# Designing a nanobody against a HicB-like antitoxin

The target is a HicB-like antitoxin domain-containing protein, from a family associated with toxin-antitoxin systems. Its site combines strands, neighbouring loops and a helical face, with acidic side chains alongside hydrophobic patches.

Target sequence: MKKHYKTLFEPQDEGGYTVTVPSLPGCISEGDSFDEALANIKEAIALYIESLKADGLPAPEENHLFLEIETYIEETTGA

Starting nanobody: QVQLQESGGGLVQAGGSLRLSCAASGSTSIIYSMGWYRQAPGKEREFVAGIFRERYRFYADSVKGRFTISRDNDTVYLQMNSLKPEDTAVYYCAADTSRSGVIFAPFDYWGQGTQVTVSS

Structure prediction before any mutation:
Amino acid sequence: MKKHYKTLFEPQDEGGYTVTVPSLPGCISEGDSFDEALANIKEAIALYIESLKADGLPAPEENHLFLEIETYIEETTGA
Amino acid sequence: QVQLQESGGGLVQAGGSLRLSCAASGSTSIIYSMGWYRQAPGKEREFVAGIFRERYRFYADSVKGRFTISRDNDTVYLQMNSLKPEDTAVYYCAADTSRSGVIFAPFDYWGQGTQVTVSS
Repeated sequence: MKKHYKTLFEPQDEGGYTVTVPSLPGCISEGDSFDEALANIKEAIALYIESLKADGLPAPEENHLFLEIETYIEETTGA
Repeated sequence: QVQLQESGGGLVQAGGSLRLSCAASGSTSIIYSMGWYRQAPGKEREFVAGIFRERYRFYADSVKGRFTISRDNDTVYLQMNSLKPEDTAVYYCAADTSRSGVIFAPFDYWGQGTQVTVSS
């Protein structure tokens, strides 16, 4: 069954990514590359959902909005 | 092989505080996640708080704002404030070696547990 999850990829200082899933609190992974981190978070999501089902718990609902907004900010070129 | 040793449990009045500690020993370089789970009599074990690496923290909704997890290398701490009688349980330290942290999946290693009792 195909399902969609919004994910947050955070670049690591040493290279690679740490990945979290806002709709699934406590689901996190990391990888040394984008592709590795993507593969790892897919596996972590599958395990998270499987574990909820095994415990008889409902899957969390996505309730986050991710919006890109435009606004004006002051330049810091003056004291 | 990883061994976990909890400390800091005890009896406290409602509204009080306790600080739990858990030290990991053995092959600790493979630990990515550490955390705390609890089990009250007649209930299933539930997730309390977890930390991935030393940075990414997760809390059960029932403890947010009251409990704080922190980690210094191989030692994890749980600061428990504003304690309620419903926090009464055996608290288990857990550690996981996966590069993924999944709070509902079984962690690889578990401590023996420490009793926390919150009286009215």

Numbering is sequential along each chain, with no antibody scheme applied. All structures and binding effects here are computed, and none is measured.

The nanobody's CDR2 lies over target E10, T18, I28 and E30. Its CDR3 pairs backbone to backbone with target G26, I28 and E30, and reaches helical residues A44, L47 and Y48. Each trial mutates the current lead, initially the starting nanobody, and is compared with it.

## F52->L and S100->T

Binder F52 rests on target I28 and E30, and binder S100 touches target S29. What happens when leucine and threonine replace them?

The variant ranks far worse, with no reliable pose. Losing a flat ring or adding a branch in CDR3 could disturb the fit, but this trial cannot separate the two.

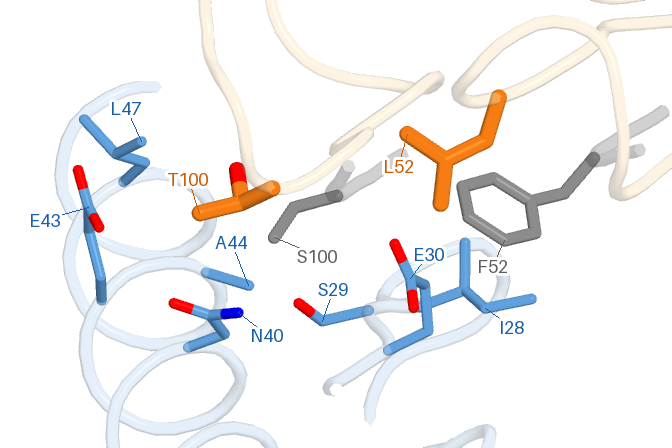
S100->T and F52->L near target I28, S29 and E30, with old side chains gray, new ones orange and target residues blue. Here and below, any dashes link polar atoms that lie close in one sampled model; the text counts only contacts that most of the models share.

## R53->N, Y56->S and A105->S

Binder R53 forms a salt bridge with target E30. Binder Y56 hydrogen-bonds to target E10 and covers T18 and I28, while binder A105 touches target L47. How do small polar replacements fare?

Computed binding goes down sharply, and the nanobody cannot be placed with confidence. The combined loss of charge, reach and hydrophobic surface is a plausible cause.

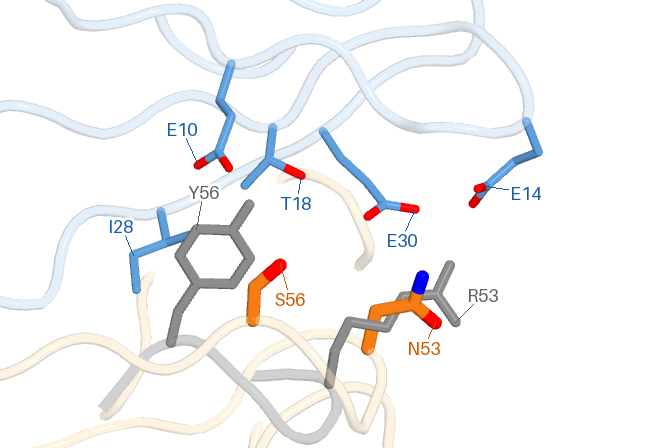
Y56->S and R53->N beside target E10, T18, I28 and E30.

## F52->L and F104->G

Binder F52 covers target I28 and E30, and binder F104 lies against target Y48 and L52. What follows when both rings go?

The variant underperforms in silico. Binder L52 keeps its partners, but G104 has no lasting contact and the pose shifts. Binder Y32 gains a hydrogen bond to target E30, and framework F47 meets target P25 and G26. Meanwhile, binder R55 and Y56 lose their bonds to target E10, and Y56 leaves I28. Glycine may leave the helical face unanchored, though both mutations could contribute.

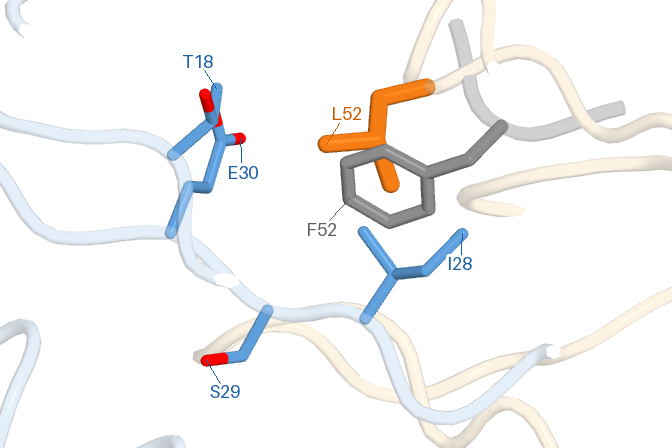
F52->L beside target T18, I28 and E30.

## F52->R, S100->I and V102->S

Binder F52 contacts target I28 and E30, binder S100 meets target S29, and binder V102 nestles among target A44, L47 and Y48. What does redistributing polar and hydrophobic groups do?

Predicted affinity falls steeply, and no trustworthy pose emerges. Arginine over target I28 and serine against the helix probably suit those nonpolar surfaces poorly, and isoleucine may crowd the loop.

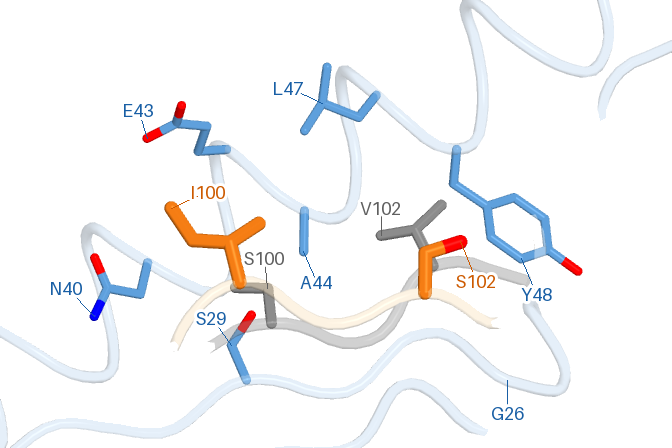
S100->I and V102->S near target S29, A44, L47 and Y48.

## I30->R, F58->Y and G101->A

Binder I30, in CDR1, has no consistent target contact. Binder F58 lies on target G26 and I28, and binder G101 shares a backbone hydrogen bond with I28. What comes of enlarging all three?

The variant is predicted to bind better and becomes the current lead, carrying all three mutations forward. Binder R30 forms a salt bridge with target E14, Y58 covers target P25 and G26, and A101 keeps the backbone bond. Binder S100 leaves target S29 and hydrogen-bonds to E43 and the N40 backbone. Binder R99 gains contact with target G31 but loses its E30 salt bridge, and binder V102 loses contact with target A44.

Added positive charge suits an acidic site, and alanine may steady the loop, but no single mutation can take the credit.

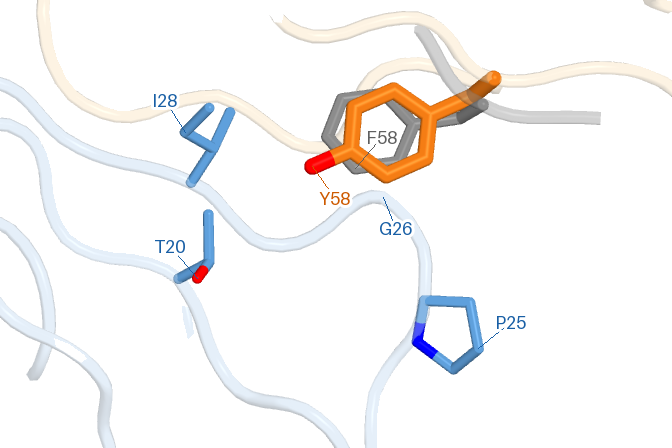
F58->Y beside target P25, G26 and I28.

## R53->W, Y58->I and R99->D

In the current lead, binder R53 pairs with target E14 and E30 and hydrogen-bonds to Q12. Binder Y58 covers target P25 and G26, and binder R99 forms salt bridges with target D32 and E36. How does the interface respond to these replacements?

It ranks far worse, without a dependable pose. Removing both arginines and placing aspartate near target carboxylates probably trades attraction for repulsion. The lost ring at 58 may add to the cost.

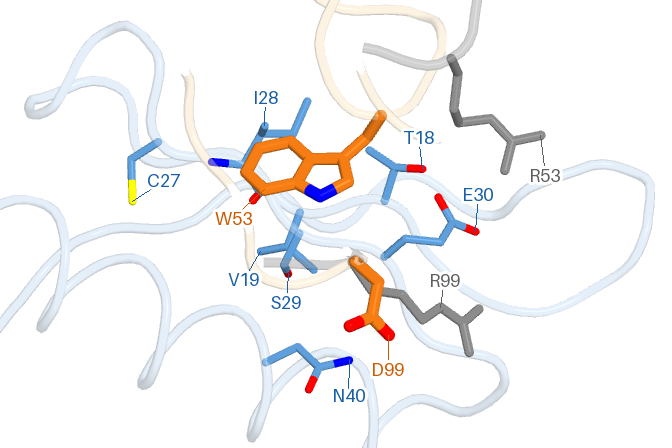
R99->D and R53->W, overlaid on the earlier design's pose, near target I28, E30 and N40.

## Y58->H and S100->D

Binder Y58 rests on target P25 and G26, while binder S100 hydrogen-bonds to target E43 and the N40 backbone. What do histidine and aspartate bring?

Computed binding drops heavily, and the placement is uncertain. Aspartate would face the like charge of target E43, and histidine offers less hydrophobic surface than tyrosine. Either could matter.

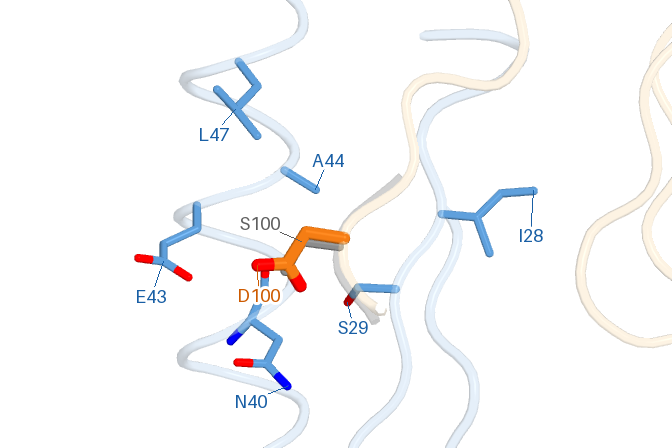
S100->D near target N40, E43 and A44.

## F52->Y, A101->S and I103->F

Binder F52 touches target T18, I28 and E30. Binder A101 and I103 make backbone hydrogen bonds to target I28 and G26, respectively. What is the effect of two hydroxyls and a new ring?

The design is predicted to bind worse. Binder Y52 gains a hydrogen bond to target E30 but leaves T18. Both those backbone bonds survive, F103 reaches target I28, and binder F104 touches target S51. Binder R99 exchanges its backbone bond to target E30 for a salt bridge, and S100 switches from target E43 to S29. The new contacts may not repay this rearrangement of CDR3.

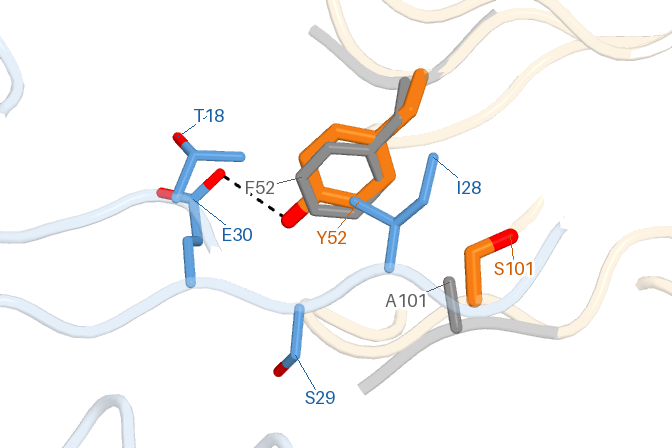
F52->Y and A101->S beside target I28, S29 and E30.

## Y32->F and Y58->F

Binder Y32 leans on target E30, and binder Y58 on target P25 and G26. Do their hydroxyls matter?

Without them, predicted affinity falls. Both rings keep their partners, and binder R99 even gains a salt bridge with target E30. The contacts do not explain the decline or show which hydroxyl matters.

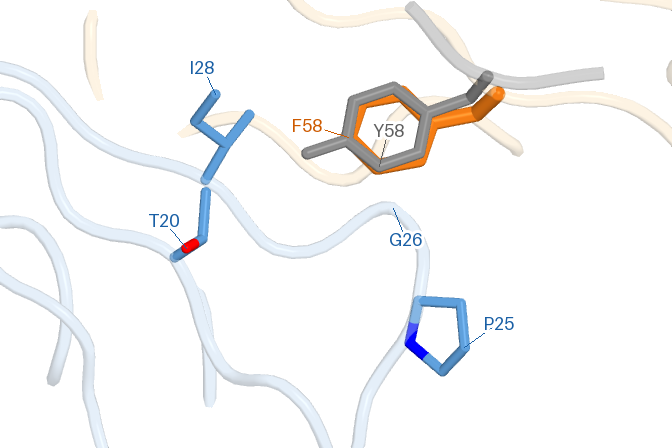
Y58->F beside target P25 and G26.

## R30->W, F52->K and I103->T

Binder R30 pairs with target E14, binder F52 covers target T18, I28 and E30, and binder I103 sits on target G26. What happens when the positive charge moves from 30 to 52 and threonine enters CDR3?

The variant underperforms badly in silico and has no convincing pose. Tryptophan cannot form the salt bridge, and lysine and threonine probably cover the target's strand less well.

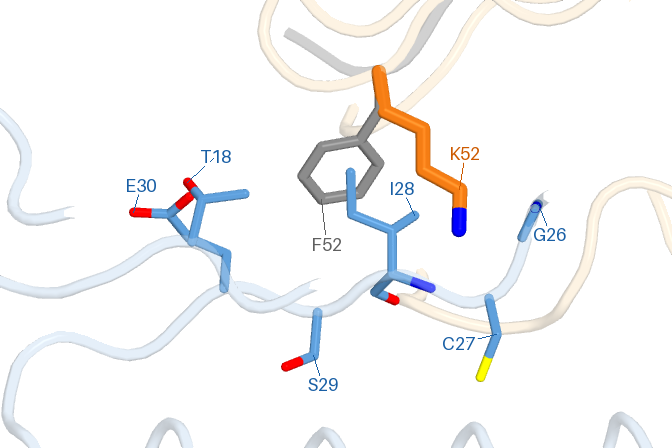
F52->K, overlaid on the earlier design's pose, near target T18, I28 and E30.

## F52->Y, Y58->L and R99->S

Binder F52 lies over target T18, I28 and E30, and binder Y58 over target P25 and G26. Binder R99 bonds to the target E30 backbone and pairs with D32 and E36. How does this combination compare?

It ranks far worse. Binder Y52 again hydrogen-bonds to target E30, L58 retains only target P25, and S99 merely grazes the target. Binder I103 gains target I28, while binder S100 loses target E43. The missing bonds at 99 are a likely cause, although the other mutations may share the blame.

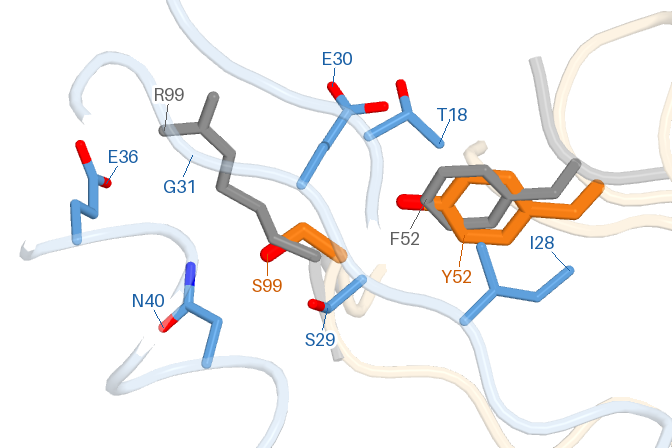
R99->S and F52->Y near target I28, E30 and E36.

## R99->K and I103->L

Binder R99 forms salt bridges with target D32 and E36, and binder I103 sits against target G26. What do these conservative mutations change?

Predicted affinity rises, and the variant becomes the current lead with both mutations. Binder K99 keeps the salt bridges and the backbone bond to target E30, though it no longer touches G31. Binder L103 keeps its backbone bond to target G26 and extends onto I28. Preserved charge with a closer hydrophobic fit may explain the gain, but neither mutation is tested alone.

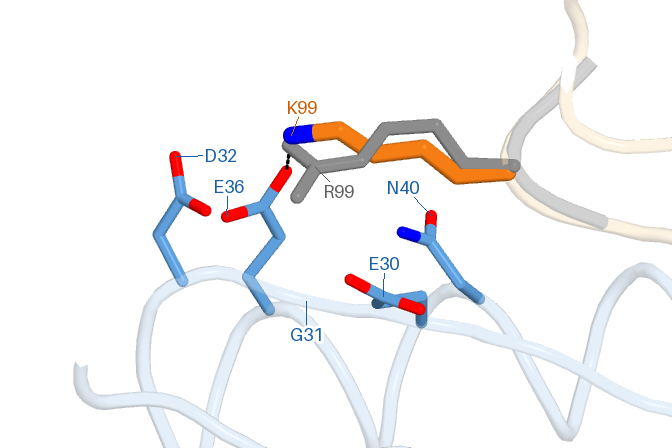
R99->K near target E30, D32 and E36.

## Y32->L and L103->F

Binder Y32 contacts target E30, and binder L103 contacts target G26 and I28. What if the aromatic and aliphatic side chains trade places?

Computed binding goes down substantially. Both new residues keep the same partners, binder A105 gains contact with target L47, and binder R53 stops resting against target E30. These small changes do not account for so large a drop.

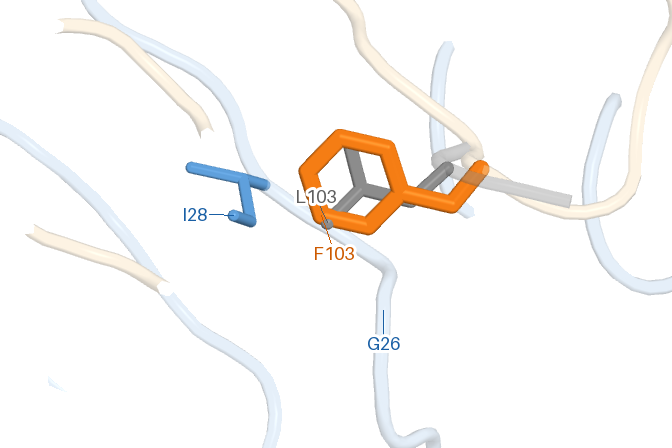
L103->F beside target G26 and I28.

## R55->G and S100->D

Binder R55 forms a salt bridge with target E10, and binder S100 hydrogen-bonds to target E43 and the N40 backbone. How does a more negative binder fare?

It is predicted to bind much worse, with no settled pose. Glycine removes the partner for target E10, and aspartate again risks repulsion from target E43.

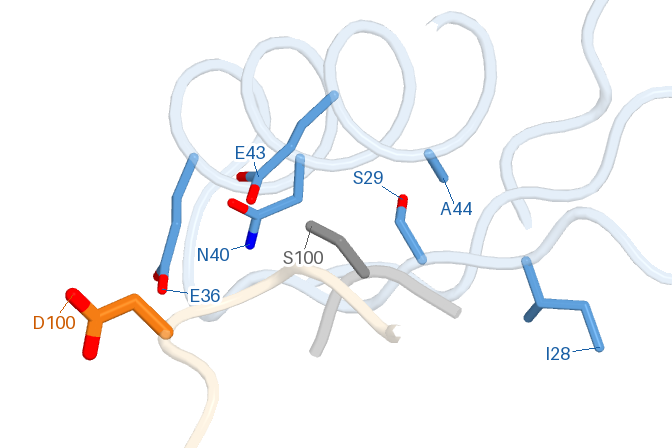
S100->D, overlaid on the earlier design's pose, near target N40, E43 and A44.

## R55->G and L103->N

Binder R55 pairs with target E10, while binder L103 covers target G26 and I28. What results from glycine and asparagine here?

The design ranks far worse, and its pose is unreliable. Besides the lost salt bridge, a polar amide probably suits target I28 poorly. Both trials with R55->G include another mutation, so its own cost remains unknown.

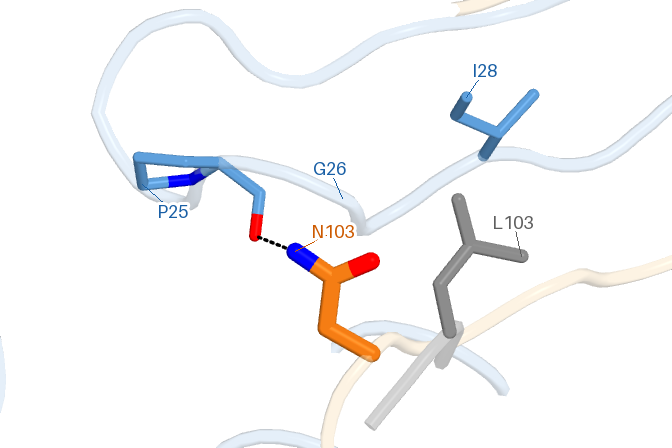
L103->N near target P25, G26 and I28.

## Y56->Q and V102->K

Binder Y56 hydrogen-bonds to target E10 and covers T18, T20 and I28. Binder V102 lies among target A44, L47 and Y48. What do long polar side chains do here?

Predicted affinity plunges, and the model finds no credible placement. Glutamine lacks tyrosine's broad ring, and lysine would bring charge into a hydrophobic patch, probably a poor fit even on an acidic target.

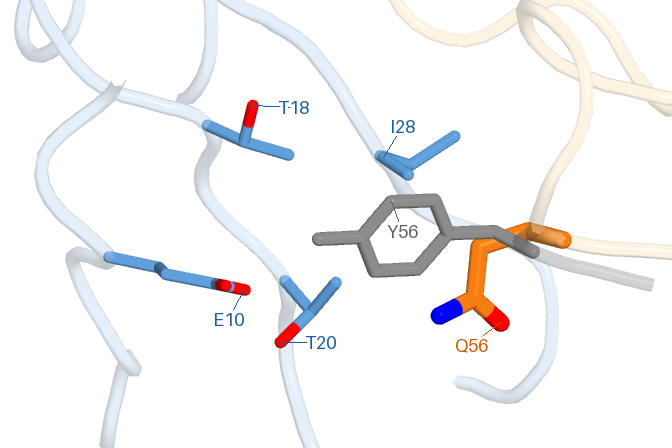
Y56->Q near target E10, T18, T20 and I28.

## What this target wants from a binder

The best design carries I30->R, F58->Y, G101->A, R99->K and I103->L. It ranks far better than the start, with a confidently predicted interface.

Final nanobody: QVQLQESGGGLVQAGGSLRLSCAASGSTSRIYSMGWYRQAPGKEREFVAGIFRERYRYYADSVKGRFTISRDNDTVYLQMNSLKPEDTAVYYCAADTSKSAVLFAPFDYWGQGTQVTVSS

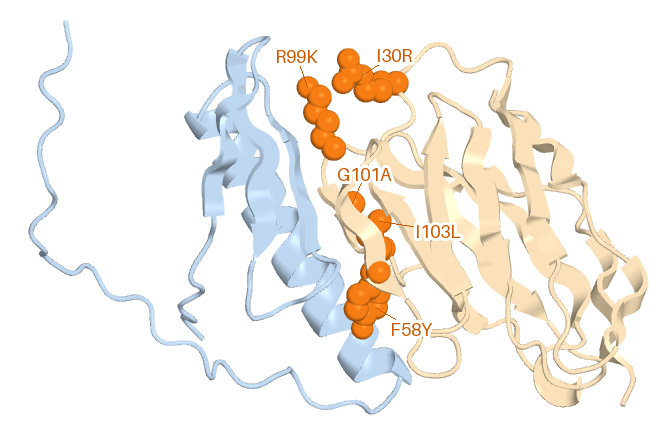
The final complex, with the target pale blue, the binder pale orange and side chains that differ from the start as orange spheres.

Every trial combines mutations, so preferences at individual positions are inferences. The predictions favor a CDR3 whose K99, A101 and L103 pair with the backbone of target E30, I28 and G26. They favor small, polar S100 beside target N40 and E43, with hydrophobic V102 and F104 against the helical face.

Positive side chains suit binder positions 53, 55 and 99, facing target E14 and E30, E10, and D32 and E36, respectively. Binder R30 is retained, but its salt bridge is absent from the final interface, so its role is uncertain. Aromatic Y32, F52, Y56 and Y58 cover the target's strands and adjoining loop.

The predictions disfavor designs with aspartate at binder 99 or 100, polar or charged side chains at 102 or 103, or replacements for the interface's aromatic residues. They favor positive charge beside the target's carboxylates and well-fitted nonpolar side chains over its hydrophobic patches.